Client: My target is bacterial 3,4-dihydroxy-2-butanone 4-phosphate synthase, an enzyme of riboflavin biosynthesis.

Target sequence: MTALNTIEEIIEDIRLGKMVILMDDEDRENEGDLMVAAEKVTPEIINFMVSKGRGLLCQTLTETMARQLGLTAMVAHNTEQFGTNFTISIEAAEGVTTGISVFDRARTIQVAAAPQSTPMDIVSPGHVFPIVAKKGGVLERNGHTEAGCDLAQLAGLAPSCAIIEILNEDGSMARRPDLEVFAKLHGLKIGTIADLIEYRRSLLNQKVPRSAKATPRVLEPA

My starting minibinder, 65 residues long: MTEKEALQLAAGEYYTGDKEQDIKNMAELHRKYPDDKTVLIVIRTVLRHSYGYDAVKEFVELIKQ

Co-folded model of the target and the binder:
């Protein structure tokens, strides 16, 4: 088996606007997504993702970003929306035509990720499919949605990725051996959600509380 | 059907937020459009992002019946 890239290497490629592969290792199936920071997408990147990944192109958003855009859950009822990760689909309000071209989808993704975006910058329905990450990221839920937001944020970018599941040419799921071949063929770095979780935990553990020693009371005015 | 139409069904009309019920609902949706590859891809995507790959596996087992 080929050695996986470190999360630091993955974060750096995300920062540079390169696509990466991130695998889910939860059930040993090693199913993977292509990911790229939303603010770095280009029409060429979107074209590659849809033609070579072959899954459904989605955009990860934080809860804050979704609220900033005025997005609601896909479910049409007046019920509480905390049961679903998908929002209504979106399109950039301006600068697109039909919305489905790689140019139009790249623009929509960048508009949705822009730090000053408002509900007036998008319309619904559209051809970009947002998914909202849990607030705690991969530490709360170890999904590709959370991983996309976390990686972009760790890279110092808007916390949003374009993601797509990688399928084989015959439509079957690409597994780790397939994903390693795919990564080598296209020059992409490859990592796991499990390693991202460990990376985030290591950052928390580096912050040691100062409460290890008691403060003498004899210094207080009494 | 289109990705937009399939997503409106799988993440909208057929989606309840209950894992076990949604696996059954996605099997019903698949049965209604058994040859539509877009619907199948979208069902998988909705289940995996909502509940993880275990739900996708349960769905696959259910549609084999």
């Amino acid at each position: 088996m080929t050695a996986l890239n470190t999360i630091e290497e993955i974060i750096e490629d995300i920062r540079l606007g390169k696509m990466v592969i991130l695998m889910d290792d939860e059930d040993r199936e090693n199913e993977g997504d292509l990911m790229v920071a939303a603010e770095k997408v280009t029409p060429e990147i979107i074209n590659f993702m849809v033609s070579k990944g072959r899954g459904l192109l989605c955009q990860t958003l934080t809860e804050t970003m979704a609220r900033q855009l005025g997005l609601t859950a896909m479910v049409a009822h007046n019920t509480e929306q905390f049961g679903t990760n998908f929002t209504i689909s979106i399109e950039a309000a301006e600068g697109v035509t039909t919305g489905i071209s790689v140019f139009d989808r790249a623009r929509t993704i960048q508009v949705a990720a822009a730090p000053q975006s408002t509900p007036m910058d998008i319309v619904s329905p559209g051809h970009v499919f947002p998914i909202v990450a849990k607030k705690g990221g991969v530490l709360e839920r170890n999904g590709h949605t959370e991983a996309g937001c976390d990686l972009a944020q760790l890279a110092g970018l808007a916390p949003s990725c374009a993601i797509i599941e990688i399928l084989n040419e015959d439509g079957s799921m690409a597994r780790r051996p397939d994903l390693e071949v795919f990564a080598k063929l296209h020059g992409l770095k490859i990592g796991t959600i499990a390693d991202l979780i460990e990376y985030r935990r290591s950052l928390l553990n580096q912050k040691v509380p100062r409460s290890a020693k008691a403060t003498p009371r004899v210094l207080e005015p009494a | 059907m289109t990705e937009k139409e399939a997503l409106q069904l799988a993440a909208g009309e057929y989606y309840t937020g209950d894992k076990e019920q949604d696996i059954k609902n996605m099997a019903e949706l698949h049965r209604k459009y058994p040859d539509d590859k877009t619907v199948l891809i979208v069902i998988r995507t909705v289940l995996r992002h909502s509940y993880g790959y275990d739900a996708v596996k349960e769905f696959v087992e259910l549609i084999k019946q």

What is the site like?

Consultant: It is a hydrophobic patch, including target Leu56, Met74, Phe86 and Phe129, beside an acidic region around target Asp33 and Glu165. Binder helices 1 and 3 cover it, with helix 4 at the edge. Nothing here is measured; structures and binding effects alike are computed.

Client: Binder Lys4, on helix 1, rests against target Pro125 and His127. Suppose Lys4Leu is present. Does that make a poorer binder?

Consultant: No, a better one is predicted, and this mutant becomes the working design, the basis for comparison. Leu4 keeps target Pro125 and trades His127 for Phe129. An uncharged, greasy side chain probably suits those nonpolar rings.

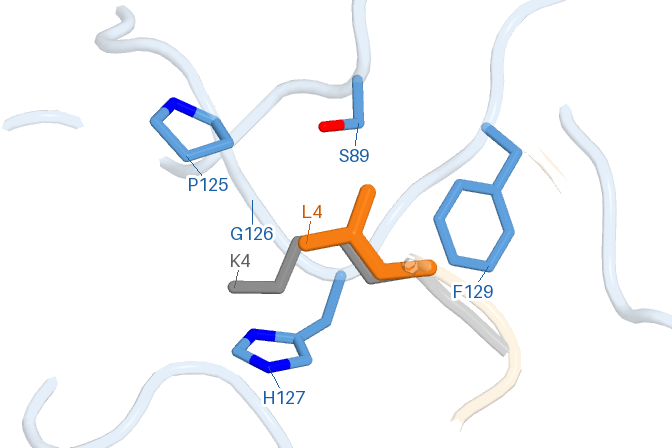
Lys4Leu near target Pro125, His127 and Phe129, with the old side chain gray, the new one orange and target residues blue. Dashes in these pictures mark polar contacts in a single prediction; only those that persist from model to model count as bonds in the text.

Client: Binder Gln8 grazes target Met74, and binder Tyr15 contacts target Gly83 and Thr84. Binder His49 lies against target Phe86 and Ile131 and hydrogen-bonds to Thr145. Do Gln8Leu, Tyr15Trp and His49Phe together improve recognition?

Consultant: No, predicted recognition worsens greatly. Leu8 and Trp15 find no lasting partners, and Phe49 loses the bond to target Thr145. Lost polar contacts may contribute, but this mutant cannot separate the swaps.

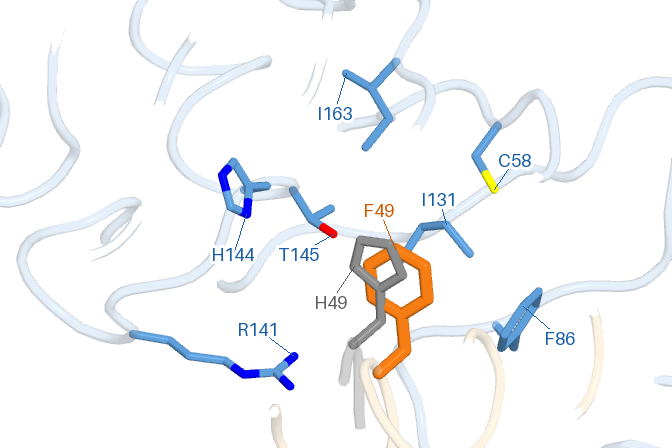
His49Phe among target Phe86, Ile131, Arg141 and Thr145.

Client: On helix 3, binder Val46 touches target Phe86, while binder Arg48 forms salt bridges with target Asp33 and Glu165 and a hydrogen bond with His144. Should Val46Phe and Arg48Lys, together with Gln8Trp, go into affinity maturation?

Consultant: No; they are expected to undermine binding severely. Trp8 meets target Met74, Phe46 stays on target Phe86, and Lys48 keeps the salt bridges without the hydrogen bond. That loss or crowding by the new rings could be responsible.

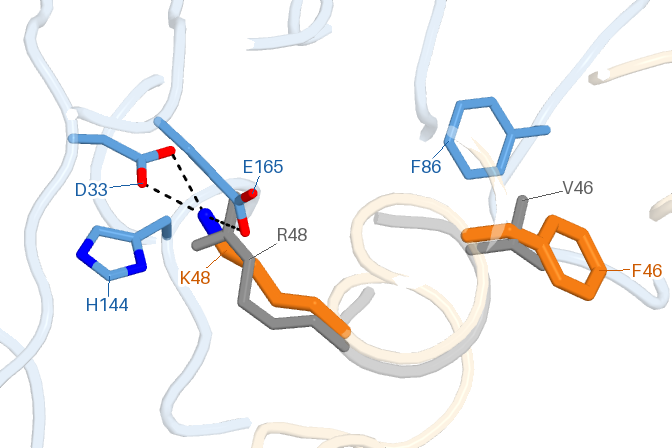
Arg48Lys and Val46Phe with target Asp33, Phe86, His144 and Glu165.

Client: Binder Leu7, on helix 1, sits among target Met74, Phe86 and Phe129. Can you tell me whether Leu7Ile damages the interface?

Consultant: Predicted binding likely holds. Ile7 reaches the same partners, suggesting the patch tolerates different branching. The working design keeps leucine.

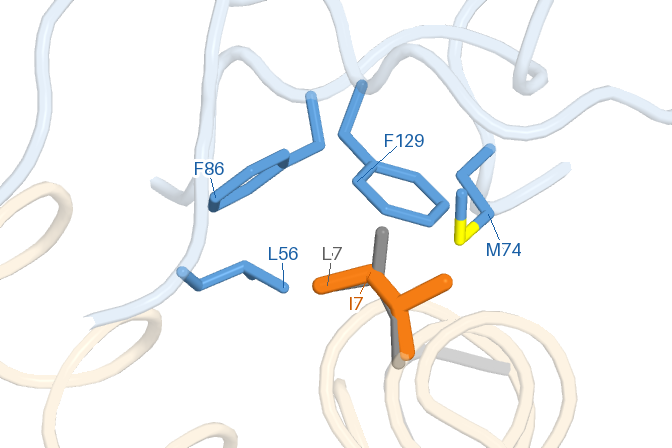
Leu7Ile beside target Leu56, Met74, Phe86 and Phe129.

Client: Binder Glu3, early in helix 1, leans on target Leu56 and Phe129. Characterise the effect of Glu3Thr.

Consultant: Strongly unfavourable: modelled binding suffers. Thr3 retains only target Phe129, and binder Leu4, Ile41 and Val42 also lose contacts. Threonine branches close to the backbone and may disturb how the helices settle.

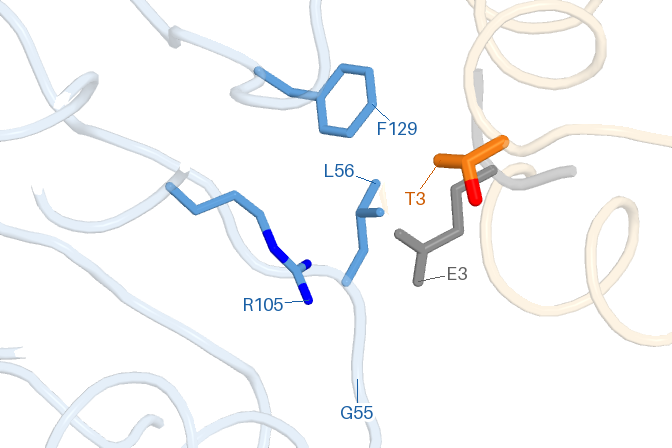
Glu3Thr near target Leu56, Arg105 and Phe129.

Client: Binder Val42, on helix 3, also touches target Leu56. Choose one label for Val42Leu: beneficial, detrimental or neutral.

Consultant: Detrimental, by a large predicted margin. Although bigger, Leu42 only brushes target Leu56, so its shape probably fits this space poorly.

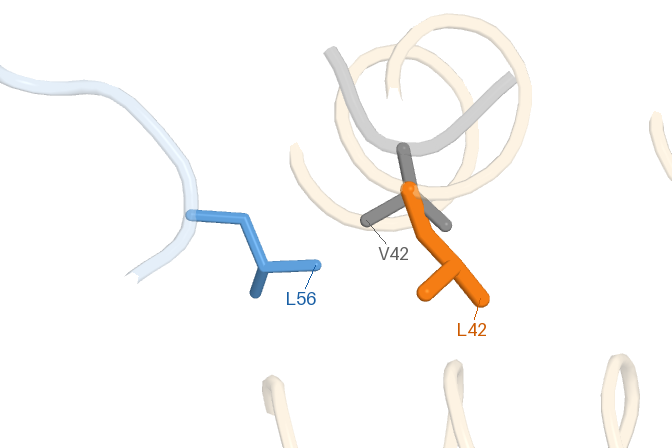
Val42Leu beside target Leu56.

Client: Return to binder His49 on helix 3, with its hydrogen bond to target Thr145. Suppose His49Phe is the only swap. Is the binder poorer?

Consultant: Yes, it is predicted to be poorer. Phe49 keeps target Phe86 and Ile131 and adds Ile163, but cannot hydrogen-bond to Thr145. Extra packing apparently fails to replace histidine's polar contact.

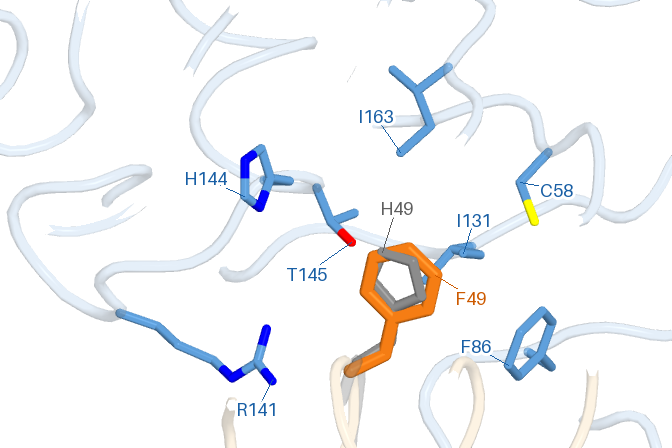
His49Phe with target Phe86, Ile131, Thr145 and Ile163.

Client: Binder Tyr53, on helix 4, lies against target Glu29 and Glu31, hydrogen-bonding to the former. Does Tyr53Val confer improved recognition?

Consultant: No; computed recognition is essentially unaffected, so tyrosine stays. Val53 touches target Glu26 and Glu31. Neither the ring nor its hydrogen bond seems essential here.

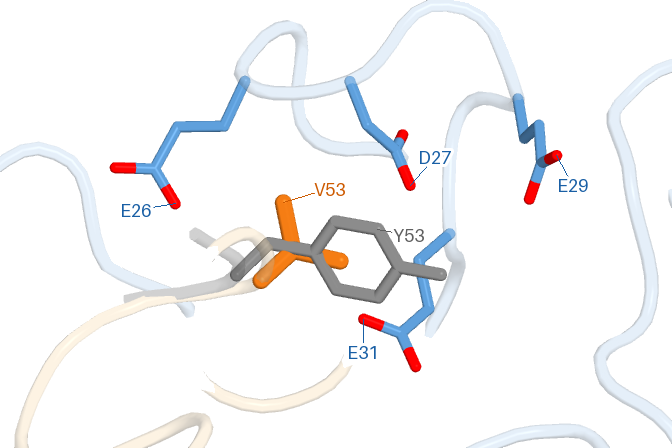
Tyr53Val near target Glu26, Glu29 and Glu31.

Client: Binder Ala11, on helix 1, contacts target Met74 and Phe86. Should Ala11Phe go into affinity maturation?

Consultant: Yes; it is predicted to boost binding and joins the working design. Phe11 keeps both partners and adds target Val75 and Thr84, probably filling space that alanine leaves empty. Elsewhere, binder Leu7 loses target Met74, while binder Lys57 gains a salt bridge to target Asp27.

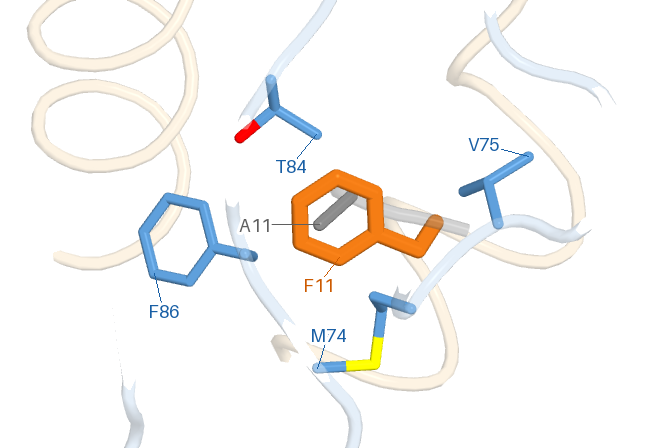
Ala11Phe among target Met74, Val75, Thr84 and Phe86.

Client: Binder Arg44, on helix 3, forms a salt bridge with target Glu165. Does Arg44Tyr damage the interface?

Consultant: Yes, predicted binding suffers badly. Tyr44 rests on target Met173 and the bridge is gone, though another appears between binder Glu3 and target Arg105. A flexible, positive side chain probably suits this acidic neighbourhood better than a neutral ring.

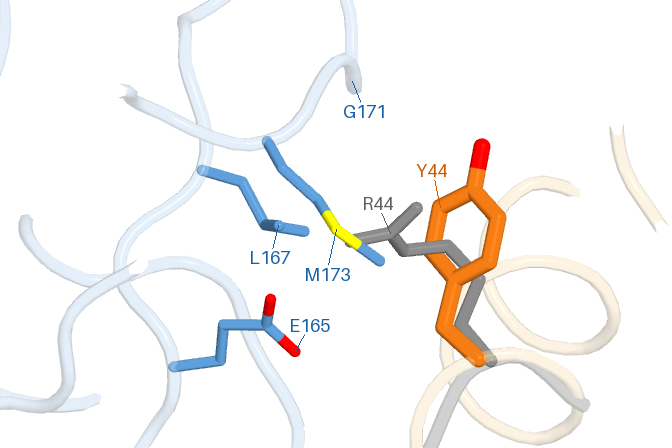
Arg44Tyr near target Glu165, Leu167, Gly171 and Met173.

Client: Binder Leu4 touches target Pro125 and Phe129, binder Leu7 touches target Leu56 and Phe129, and binder Ile41 touches target Gly55, Leu56 and Leu167. Characterise Leu4Val, Leu7Tyr and Ile41Lys together.

Consultant: Highly unfavourable for predicted binding. The mutant cannot be placed reliably on the target, so its contacts are unknown. Adding charge and polar bulk to a greasy surface may hurt, but no single swap can be blamed.

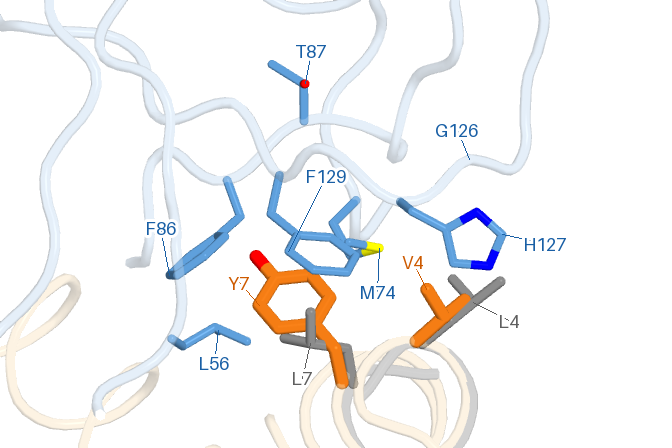
Leu7Tyr and Leu4Val, overlaid on the working design's pose, near target Leu56, Phe86 and Phe129.

Client: Binder Leu4 has those same partners, binder Gln8 now skims target Pro125, and binder Ser50, on helix 3, hydrogen-bonds to target Thr84. Which label fits Leu4Gly, Gln8Met and Ser50Asp together?

Consultant: Detrimental, and heavily so in the prediction. No trustworthy bound arrangement emerges to explain it. In principle, glycine removes packing and loosens a helix, while aspartate brings negative charge to a contact point.

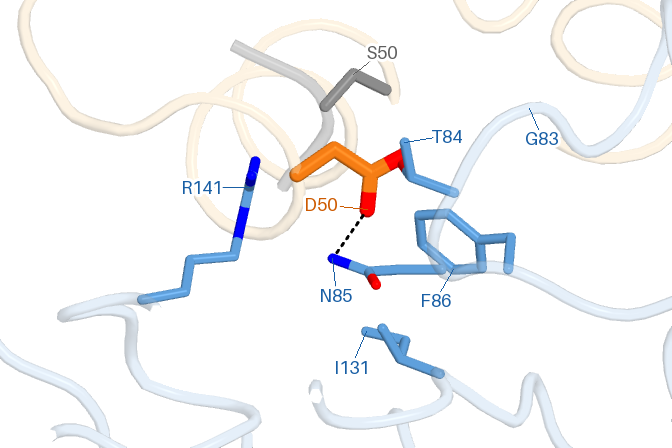
Ser50Asp near target Thr84, Asn85, Phe86 and Arg141.

Client: Binder Leu7 lies on target Leu56 and Phe129, while binder Lys37 on helix 3 and Val60 on helix 4 have no stable target partners. Suppose Leu7Met, Lys37Arg and Val60Glu are present. Is the binder poorer?

Consultant: No, it is predicted to be better, and all three enter the working design. Met7 adds target Phe86, Arg37 hydrogen-bonds to the backbone of target Asp170, and Glu60 grazes target Met173. Binder Arg44 exchanges its salt bridge for a bond to the backbone of target Gly171, and binder Val42 leaves target Leu56. Methionine's flexible reach may help, but the credit belongs to the set.

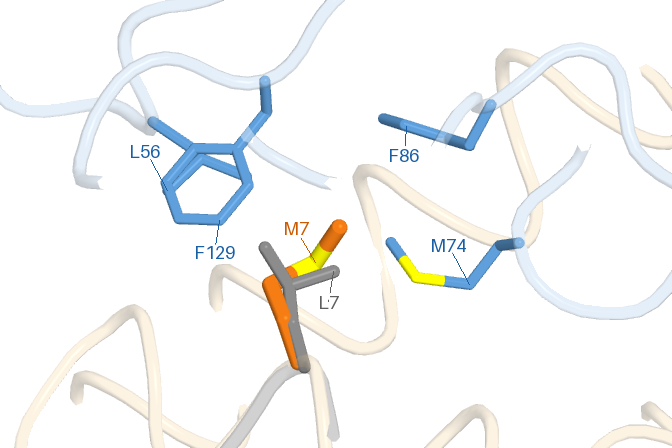
Leu7Met among target Leu56, Met74, Phe86 and Phe129.

Client: Binder Glu3 still leans on target Leu56 and Phe129. Does Glu3Asp improve recognition?

Consultant: No; modelled recognition is about the same, and glutamate stays. Unlike threonine, Asp3 keeps both partners. Length therefore seems less important than acidity or the absence of branching next to the backbone.

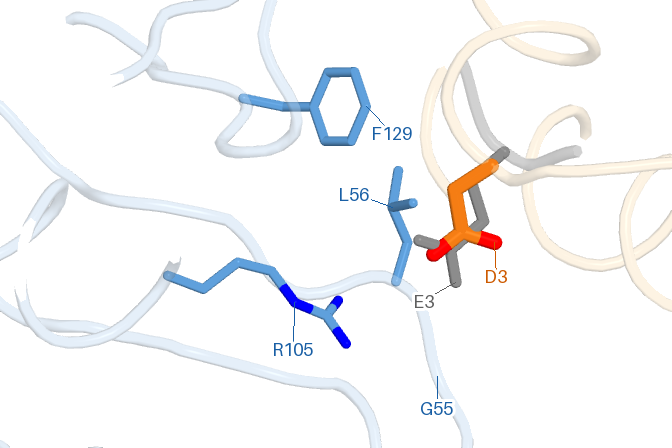
Glu3Asp near target Leu56, Arg105 and Phe129.

Client: Binder Met7 covers target Leu56, Phe86 and Phe129; binder Ile41 meets target Gly55, Leu56 and Leu167; binder Tyr53 now meets target Asp24, Glu31 and His144. Should Met7Lys, Ile41Leu and Tyr53Asp go into affinity maturation?

Consultant: No; they are expected to undermine binding sharply, and the mutant's position on the target is uncertain. Lysine in the hydrophobic patch and aspartate facing target acids are both plausible causes, though neither is isolated.

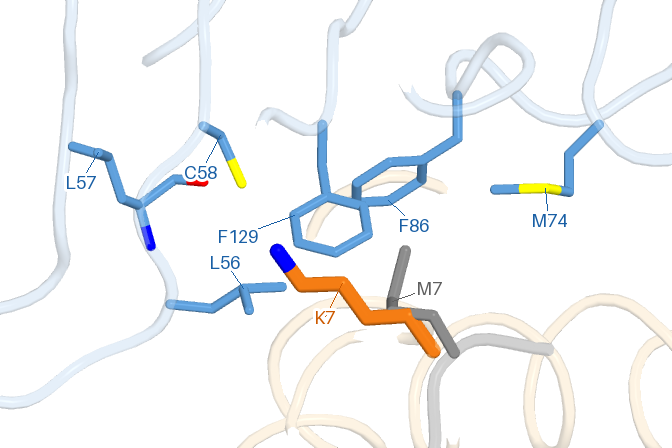
Met7Lys, overlaid on the working design's pose, near target Leu56, Phe86 and Phe129.

Client: Binder Phe11 spans target Met74, Val75, Thr84 and Phe86. Binder Tyr15, in a loop, touches target Val75 and Thr84, and binder Glu60 brushes target Met173. Do Phe11Glu, Tyr15Asn and Glu60Asp damage the interface?

Consultant: Yes, computed binding likely suffers. Glu11 hydrogen-bonds to target Thr84 but loses Met74 and Val75. Asn15 makes only glancing contact, and Asp60 none that lasts. Losing the aromatic packing probably outweighs the new bond.

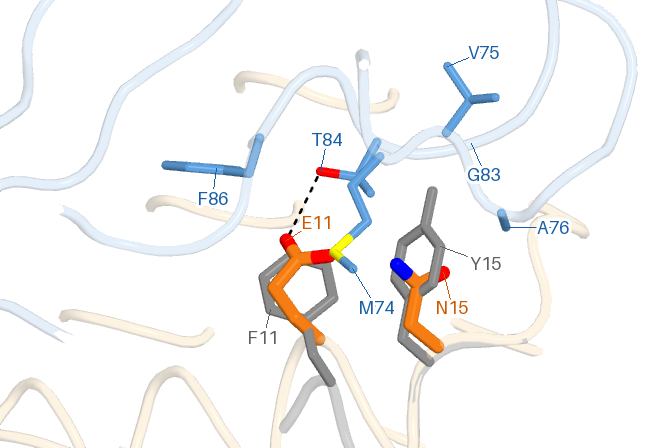
Phe11Glu and Tyr15Asn near target Met74, Val75, Thr84 and Phe86.

Client: Binder Arg37 hydrogen-bonds to the backbone of target Asp170. Characterise the effect of Arg37Thr.

Consultant: Neutral: predicted binding is essentially unaltered, and arginine stays. Thr37 has no persistent target contact, so that bond seems dispensable. This hints that the earlier three-swap gain owes more to Met7 or Glu60.

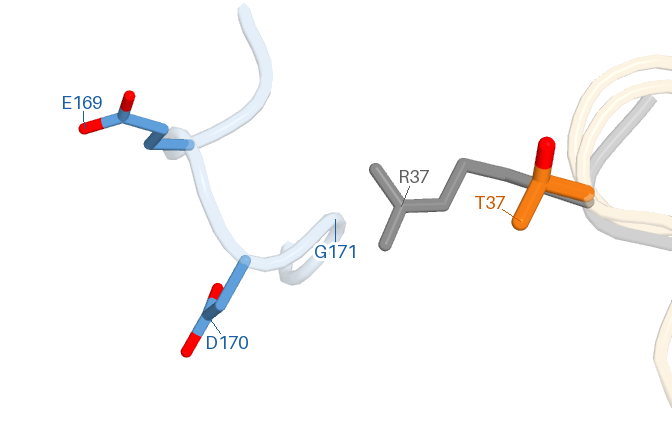
Arg37Thr beside target Glu169, Asp170 and Gly171.

Client: Which design comes out best overall?

Consultant: The one carrying Lys4Leu, Leu7Met, Ala11Phe, Lys37Arg and Val60Glu. It is predicted to bind far better than the start, with a confidently modelled interface.

Its sequence: MTELEAMQLAFGEYYTGDKEQDIKNMAELHRKYPDDRTVLIVIRTVLRHSYGYDAVKEFEELIKQ

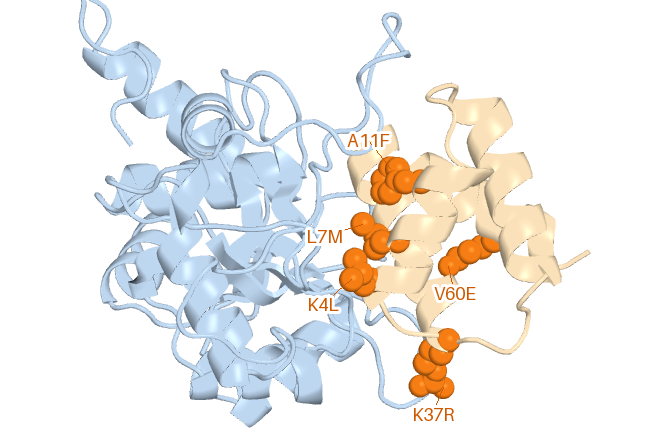
The whole final complex, with the target pale blue, the binder pale orange and side chains that differ from the start as orange spheres.

Client: What does this target want from a binder?

Consultant: On binder helix 1, the predictions favor a hydrophobic face: leucine at 4 against target Pro125 and Phe129, methionine or a similar nonpolar residue at 7, and phenylalanine at 11 over target Met74, Val75 and Phe86. Binder position 3 accepts either acidic residue.

On helix 3, they favor compact valine at 42, arginine at 44, and histidine at 49, which both packs and hydrogen-bonds to target Thr145. Keeping binder Tyr15, Ile41 and Arg48, the last paired with target Asp33 and Glu165, also looks prudent, though that evidence comes from combined swaps. Binder positions 37 and 53 tolerate smaller residues.

The predictions argue against threonine at binder position 3, leucine at 42, tyrosine at 44 and phenylalanine at 49. More tentatively, they disfavor new charges on the hydrophobic patch and added acids facing the target's acidic edge.